# Substitutions in a nanobody against ribosomal protein bS20

Target, small ribosomal subunit protein bS20 from Planctomycetota: MSKEPPVPNTESAKKRVRQNVKRNALNNWRKRQVKDQVKAFLTAVHDRDVKGAEAAFSKTVAVLDKVASTSTLHKNTVSRRKSRLHKRLKALQGAGAGATK

Starting nanobody (VHH): QVQLVESGGGSAQPGGSLRLSCAVSGSVDIIINGGWFRQAPGKQRELVARISSLTGRINYADSVKGRFTISRDNGWNTVYLQSNSLKPEDSAVYYCNVIVFDLPDFEEYDYWGQGTQVTVSS

The two are predicted to dock like this:
Amino acid sequence: MSKEPPVPNTESAKKRVRQNVKRNALNNWRKRQVKDQVKAFLTAVHDRDVKGAEAAFSKTVAVLDKVASTSTLHKNTVSRRKSRLHKRLKALQGAGAGATK
Amino acid sequence: QVQLVESGGGSAQPGGSLRLSCAVSGSVDIIINGGWFRQAPGKQRELVARISSLTGRINYADSVKGRFTISRDNGWNTVYLQSNSLKPEDSAVYYCNVIVFDLPDFEEYDYWGQGTQVTVSS
């Protein structure tokens, strides 16, 4: 079972396999960072914590920029994600006195 | 893409109990909340119970408070509704609902199951 994929035949091929494993782990770690920051932001919005949401928004944008700098994402994709988060923050800021929904 | 499958419905006598389960599968990024709704013939769909994944807050419809308990496993693979002290008025199709925040799109999406029938004899 574990040997179903082709086995590397040279040290260069073995190095490439090891580098792919490390790259996948780093990408998963970055996805988790994005997920964690988005979760913190959404929690602050649900709690109607305007200051907390503003701080979490800034941190989430920073993580999005860091992830974008390490990938080939188009600038439009990154801008759209930031804009969609900002829209939620603006809605909270505008409805702060109105409370829930 | 997220898929929801309800199970555990069926017939019960007044005072009986049923445990509804909602299996959540597919590519789930962030669950915002999960809940149960119901719709009786000729009536509008109504909230029965909702639990926030973000805060843990639980809300029940007044008509089921003290009788129904919503819960979920730690991984949000399954959402449950323990329905005790059933009444004929609880007869309805019960729908599982999950709201997900999708990381590729950075948008919220509602997902619904196909429903499971609960029938409490009069």
């Amino acid at each position: 079972m574990s040997k179903e994929p082709p086995v590397p035949n040279t040290e260069s091929a073995k190095k490439r396999v090891r580098q792919n494993v490390k790259r996948n782990a780093l990408n998963n770690w970055r996805k988790r960072q994005v997920k964690d920051q988005v979760k913190a932001f959404l929690t602050a919005v649900h709690d109607r914590d305007v200051k907390g949401a503003e701080a979490a928004f800034s941190k989430t944008v920073a993580v999005l920029d860091k992830v974008a700098s390490t990938s080939t994402l188009h600038k439009n994709t990154v801008s759209r994600r930031k804009s969609r988060l900002h829209k939620r923050l603006k809605a909270l800021q505008g409805a702060g006195a109105g409370a829930t929904k | 893409q997220v898929q929801l499958v309800e199970s555990g419905g069926g017939s019960a006598q007044p005072g009986g109990s049923l445990r509804l389960s909602c299996a959540v599968s597919g590519s789930v990024d962030i669950i915002i909340n999960g809940g149960w709704f119901r719709q009786a013939p000729g009536k509008q769909r109504e909230l029965v119970a909702r639990i926030s994944s973000l805060t843990g807050r639980i809300n029940y419809a007044d008509s089921v408070k003290g009788r129904f308990t919503i819960s979920r496993d730690n991984g949000w693979n399954t959402v449950y509704l323990q329905s005790n002290s059933l009444k004929p008025e609880d007869s309805a199709v019960y729908y599982c609902n999950v709201i997900v925040f999708d990381l590729p799109d950075f948008e919220e999406y509602d997902y619904w199951g196909q429903g499971t029938q609960v029938t409490v004899s009069s």

The site is a helical surface where the target's hydrophobic V38, L42, L64 and L85 lie among its basic K35, K39, R81, R84 and R88, with T43 and H46 to one side. The nanobody reaches it with all three CDR loops, chiefly CDR3. Numbering is sequential along each chain and follows no antibody scheme.

All the structures and binding changes here are computational predictions, not experimental observations. Each design is made from the best one so far, called the parent sequence, and compared with it.

## D29Y+E108W

The binder's D29, in CDR1, makes a backbone hydrogen bond with the target's K35. E108, in CDR3, lies against the target's R88 and forms a salt bridge with it. Summary for D29Y+E108W: a large predicted setback.

Y29 keeps the hydrogen bond. W108 touches L42 and R88 but cannot form the salt bridge, and some CDR3 packing disappears. Removing acidic side chains near a basic surface may be costly, though this design cannot separate the two substitutions.

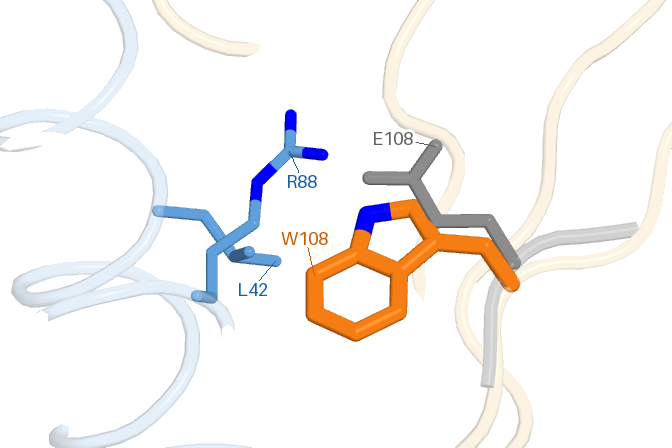
E108W beside the target's L42 and R88, with the old side chain in gray, the new one in orange and target residues in blue. These views use one predicted model apiece and draw its polar contacts as dashes; only those that persist from model to model count as bonds in the text.

## F106Y

The binder's F106, in CDR3, nestles among the target's V38, L64, R81, R84 and L85. There is reason to expect that F106Y makes binding neither stronger nor weaker.

Tyrosine keeps the same neighbors. The ring probably does the work, and the added hydroxyl is accommodated without evident benefit.

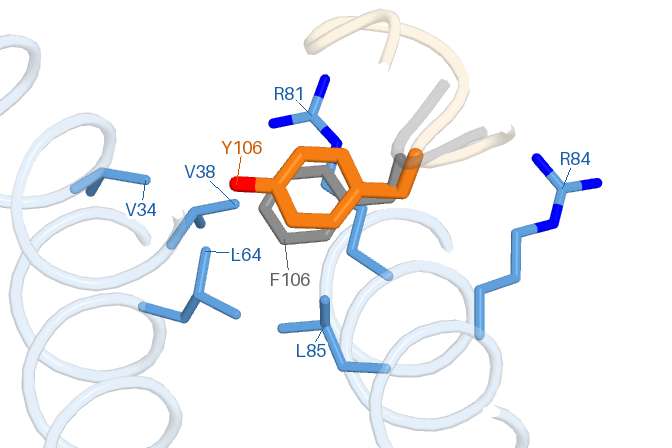
F106Y with the target's V38, L64, R81, R84 and L85.

## F101Q

The binder's F101, also in CDR3, rests on the target's V38, L42 and R88. For the F101Q variant, predicted affinity falls sharply relative to the parent sequence.

The complex can no longer be modelled reliably, so there are no new contacts to interpret. A flexible amide is presumably a poor replacement for a flat ring that covers hydrophobic side chains and lies along an arginine.

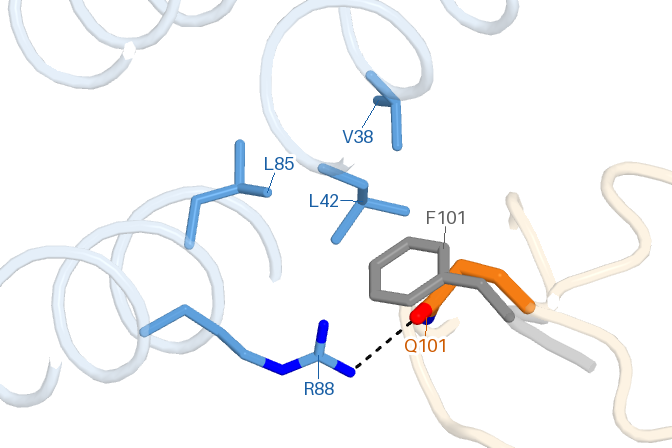
F101Q with the target's V38, L42, L85 and R88.

## L103V

In CDR3, the binder's L103 leans on the target's K35 and V38. The L103V form is predicted to grip the target less tightly.

Valine loses those contacts and only grazes R81. It is still hydrophobic, but is shorter and branches closer to the backbone, so the likely problem is reach.

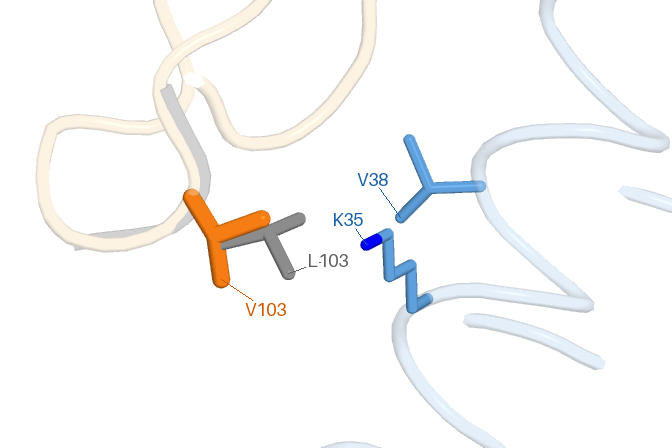
L103V with the target's K35 and V38.

## F106E

This substitution puts an acid in place of the binder ring that sits among the target's V38, L64, R81, R84 and L85. Summary for F106E: a major setback in predicted binding.

The nanobody shifts, and E106 forms salt bridges with R80, R81 and R84 while giving up V38, L64 and L85. The binder's L54 also slips off L42, and its F101 off R88. Since tyrosine is tolerated here, the position seems to need a ring on the hydrophobic surface, and new charge pairs do not make up for its loss.

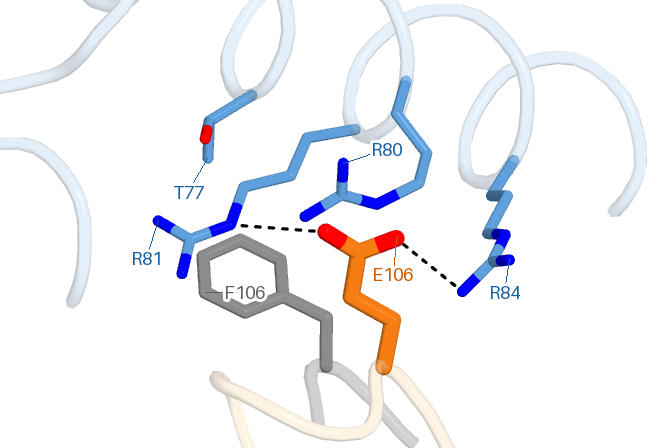
F106E with the target's R80, R81 and R84, the old binder laid onto the new pose.

## L54F+T55Q

In CDR2, the binder's L54 contacts the target's L42, T43 and H46, while T55 touches H46. Binding can be expected to weaken with L54F+T55Q.

F54 keeps leucine's partners, but Q55 finds no stable contact. Either the lost H46 contact or a poorer fit of the bulkier ring could be responsible.

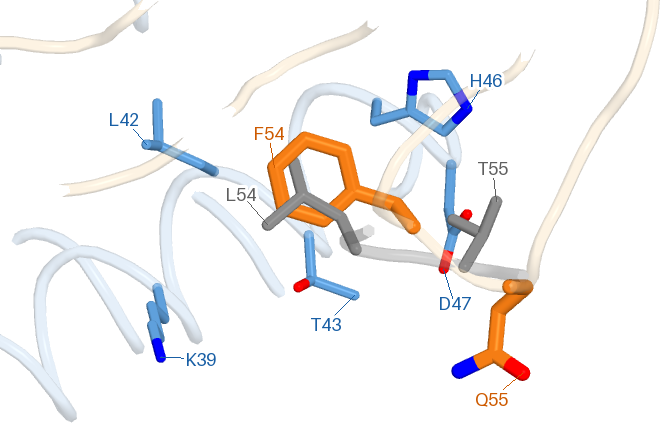
L54F+T55Q with the target's L42, T43 and H46.

## E107Q

The binder's E107, in CDR3, lies along the target's R84 and makes a salt bridge with it. For the E107Q variant, predicted affinity stays about level.

Glutamine loses the salt bridge but still lies against R84, and the binder's F106 picks up V34. The charge at this position appears dispensable.

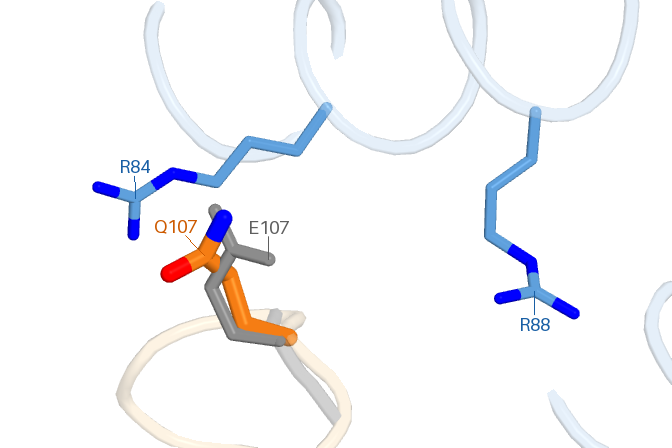
E107Q with the target's R84 and R88.

## D105Q

The binder's D105, in CDR3, makes a backbone hydrogen bond with the target's R84. The D105Q form is computed to hold the target about as tightly as the parent sequence.

The hydrogen bond survives, as one might expect if it does not rely on this side chain. The binder's I32 gains L42, while F101, L103 and F106 each lose some packing. The same rearrangement appears with D29Y+E108W, so it is unlikely to explain that setback by itself.

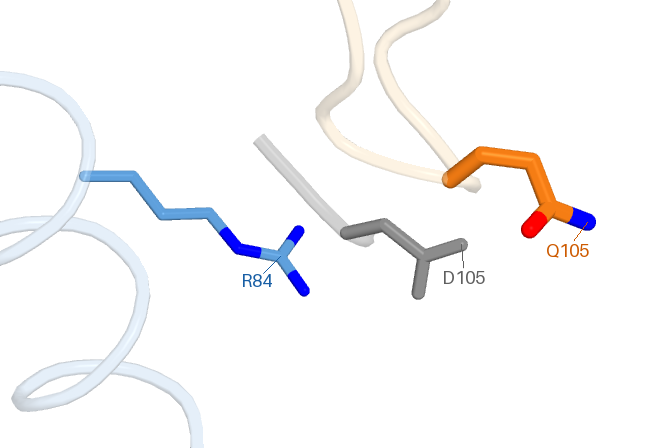
D105Q with the target's R84.

## E108W

Here the binder's E108, the salt-bridge partner of the target's R88, becomes tryptophan with D29 left alone. Summary for E108W: a large predicted setback.

No dependable binding pose emerges. This substitution is enough to do the damage without D29Y, perhaps through the lost charge, the added bulk or both.

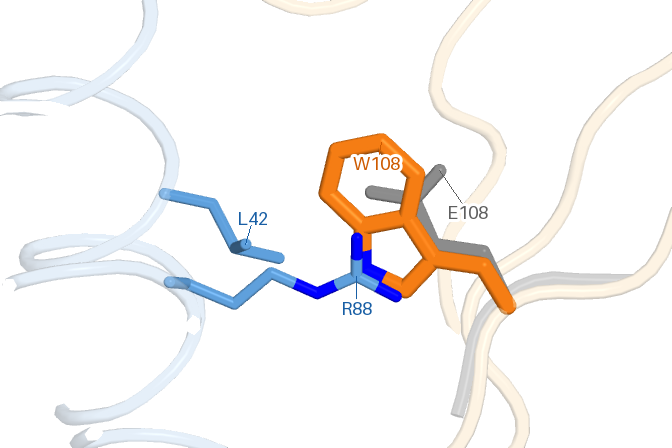
E108W with the target's L42 and R88.

## F101D

Aspartate replaces the binder ring that covers the target's V38, L42 and R88. There is reason to expect that F101D makes binding much weaker.

The nanobody's placement becomes uncertain. An acid could in principle pair with R88, but it would probably leave V38 and L42 uncovered, and putting a charge against them is unfavorable.

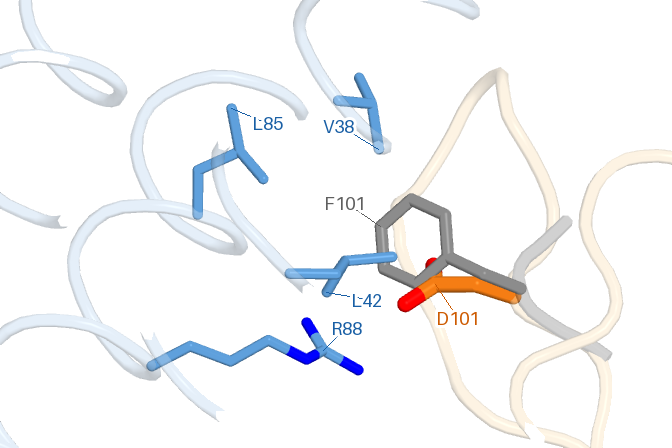
F101D with the target's V38, L42, L85 and R88, the variant laid onto the earlier design's pose.

## I30K+F101Q

The binder's I30, in CDR1, touches the target's K35 and V38, and F101 touches V38, L42 and R88. For the I30K+F101Q variant, computed affinity drops steeply.

Again there is no trustworthy pose. F101Q does this alone, so all we learn about I30K is that it offers no rescue.

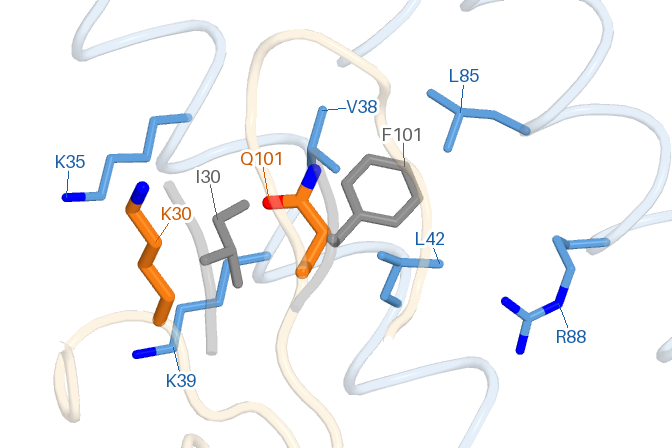
I30K+F101Q with the target's K35, V38, K39, L42 and R88.

## F101L

This design keeps the binder's position 101 hydrophobic where phenylalanine meets the target's V38, L42 and R88. The F101L form is predicted to grip far less tightly.

Leucine, like glutamine and aspartate, gives no convincing complex. Hydrophobicity alone seems insufficient, which points to the size and flat shape of the ring.

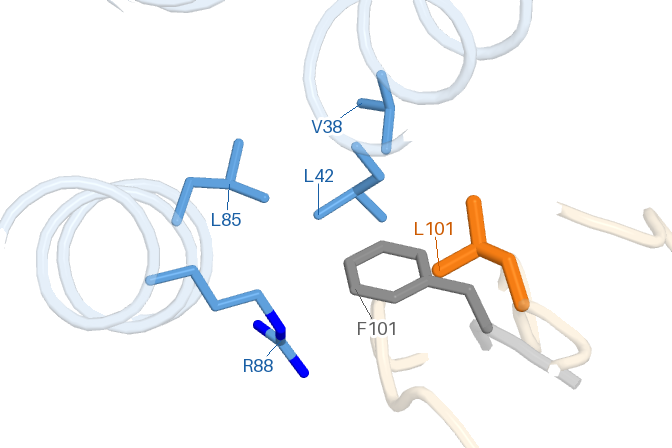
F101L with the target's V38, L42, L85 and R88.

## D105E

This substitution lengthens the binder's D105, which has a backbone hydrogen bond with the target's R84. Summary for D105E: a neutral change in predicted binding.

Glutamate keeps that bond and adds a salt bridge to R84. With aspartate, glutamine and glutamate all faring alike, the side chain probably contributes little.

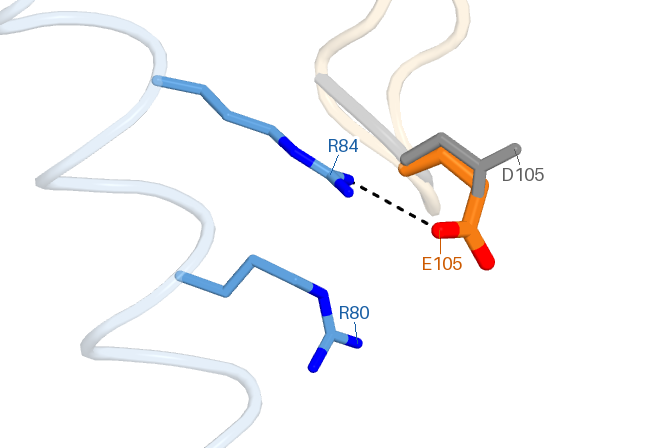
D105E with the target's R80 and R84.

## E108D

Here the binder acid that lies against the target's R88 and pairs with its charge is shortened by one carbon. There is reason to expect that E108D makes binding stronger.

Aspartate keeps the salt bridge without the packing. A shorter side chain has less freedom to lose on binding, which may help, though the contacts alone do not explain the gain. Together with E108W, this suggests that a compact acid suits the position. E108D is carried forward into the parent sequence.

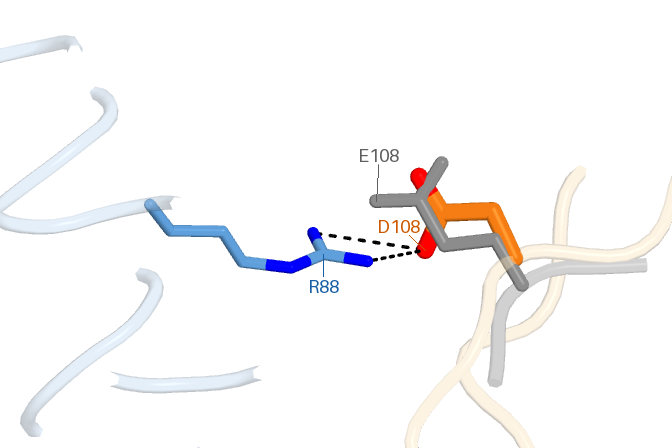
E108D with the target's R88, the old binder laid onto the new pose.

## I30N

In the updated parent sequence, the binder's I30 rests against the target's K35, V38 and K39. For the I30N variant, predicted affinity falls.

Asparagine trades that packing for a hydrogen bond to K35, and the pose moves. The binder's D29 loses its bond to K35, and L54 leaves L42 and H46, which I32 now touches. A nonpolar side chain at position 30 probably helps keep the loops seated.

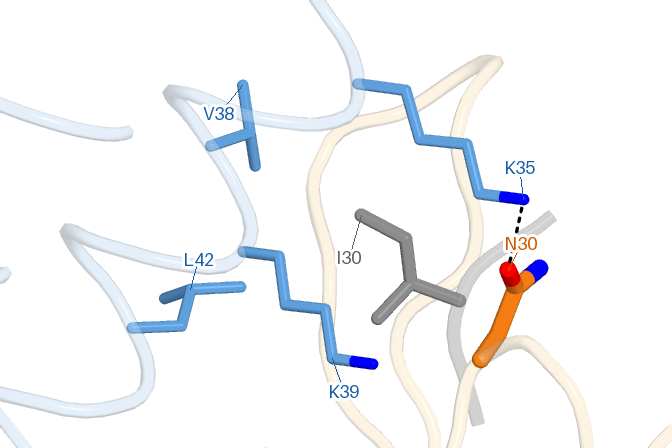
I30N with the target's K35, V38, K39 and L42.

## Y111V

The binder's Y111, at the end of CDR3, has no persistent contact with the target. The Y111V form is expected to hold the target less tightly.

Valine makes no lasting contact either, so the interface does not explain the result. The tyrosine may support the shape of CDR3.

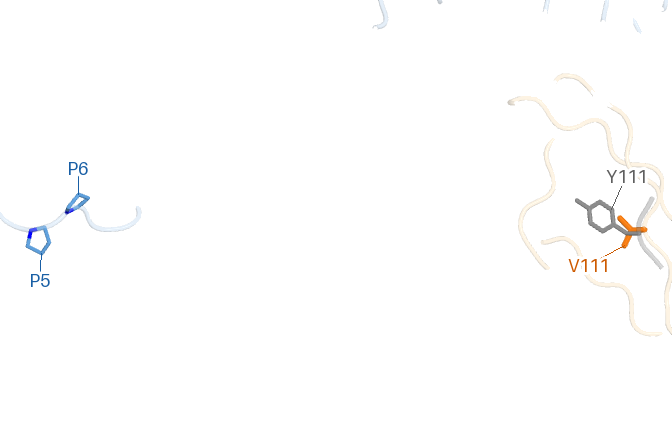
Y111V with the target's P5 and P6.

## S53G+P104E

The binder's S53, in CDR2, has no regular partner on the target, while P104, in CDR3, makes a backbone hydrogen bond with the target's R81. Summary for S53G+P104E: a predicted improvement.

E104 keeps that bond and adds a salt bridge to R81. G53 just brushes K39, and the binder's I30 gains L42. The new charge pair is a plausible cause, as it leaves the aromatic contacts intact, but glycine could also let CDR2 settle differently. Neither substitution is tested alone, and both join E108D in the parent sequence.

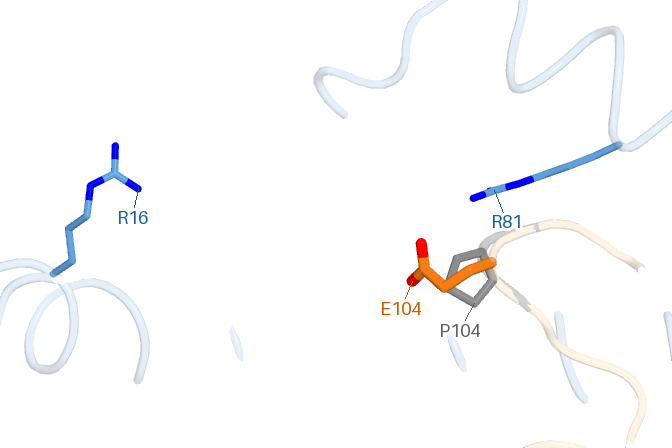
P104E with the target's R16 and R81.

## I30L+E107K

The binder's I30 now contacts the target's K35, V38, K39 and L42, and E107 still lies along R84 in a salt bridge. The expectation for I30L+E107K is that binding becomes neither stronger nor weaker.

L30 retains only K39, while the binder's F101 gains L85. K107 stays against R84 despite their like charges. This fits a need for nonpolar character rather than exact packing at 30, and indifference to charge at 107, although opposing effects could be cancelling.

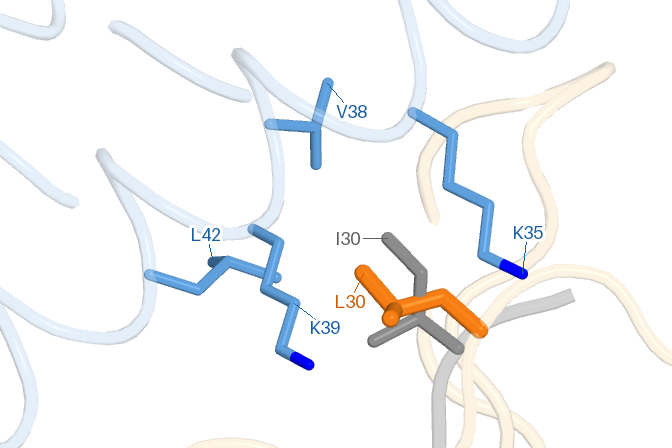
I30L with the target's K35, V38, K39 and L42.

## S52N

The binder's S52, in CDR2, makes only glancing contact with the target's H46. For the S52N variant, predicted affinity is essentially unchanged.

Asparagine forms a hydrogen bond to H46, and the binder's F101 gains L85 while I30 loses L42. A hydrogen bond at the edge of an interface competes with water, which may be why it adds little. The parent sequence stays as it is.

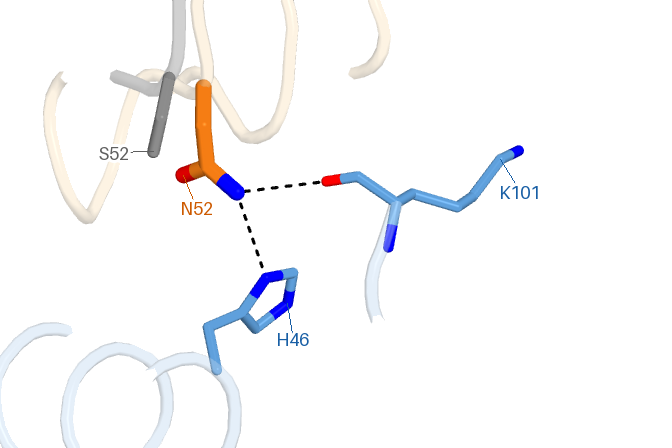
S52N with the target's H46 and K101.

## What this target wants from a binder

The best design carries S53G+P104E+E108D. It is predicted to bind far better than the starting nanobody, and its interface is modelled with confidence.

Final sequence: QVQLVESGGGSAQPGGSLRLSCAVSGSVDIIINGGWFRQAPGKQRELVARISGLTGRINYADSVKGRFTISRDNGWNTVYLQSNSLKPEDSAVYYCNVIVFDLEDFEDYDYWGQGTQVTVSS

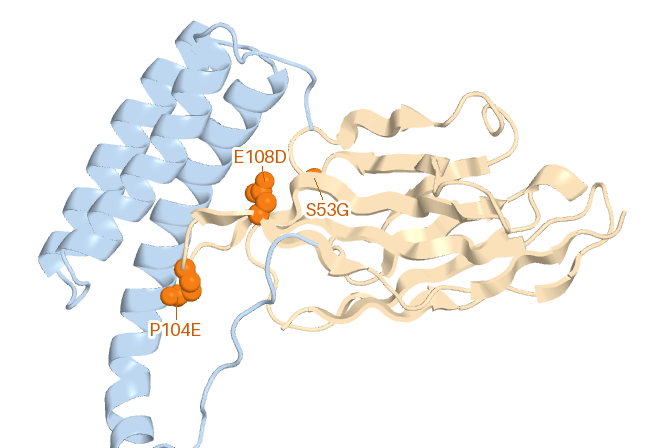
The whole final complex, with the target in pale blue, the binder in pale orange and side chains that differ from the start as orange spheres.

The predictions favor an aromatic core in CDR3: phenylalanine at 101 over the target's V38, L42 and R88, and phenylalanine or tyrosine at 106 against V38, L64, L85 and the nearby arginines. Around it they favor leucine's reach at 103 and a nonpolar residue at 30, both on the K35 and V38 side. In CDR2, they prefer the original L54 and T55 near H46 to the larger pair tried.

Acids are favored selectively. Aspartate at 108, facing R88, is the one substitution that improves predicted binding by itself, and glutamate at 104, facing R81, is favored in combination with G53. Positions 105 and 107 accept changes of charge. The final model also pairs the binder's R57 with the target's D47, a contact no substitution tests.

The predictions argue against trading either core ring for a charge, using leucine or glutamine at 101, shortening 103, putting asparagine at 30 or placing tryptophan at 108. They also favor keeping Y111, even though it has no steady hold on the target.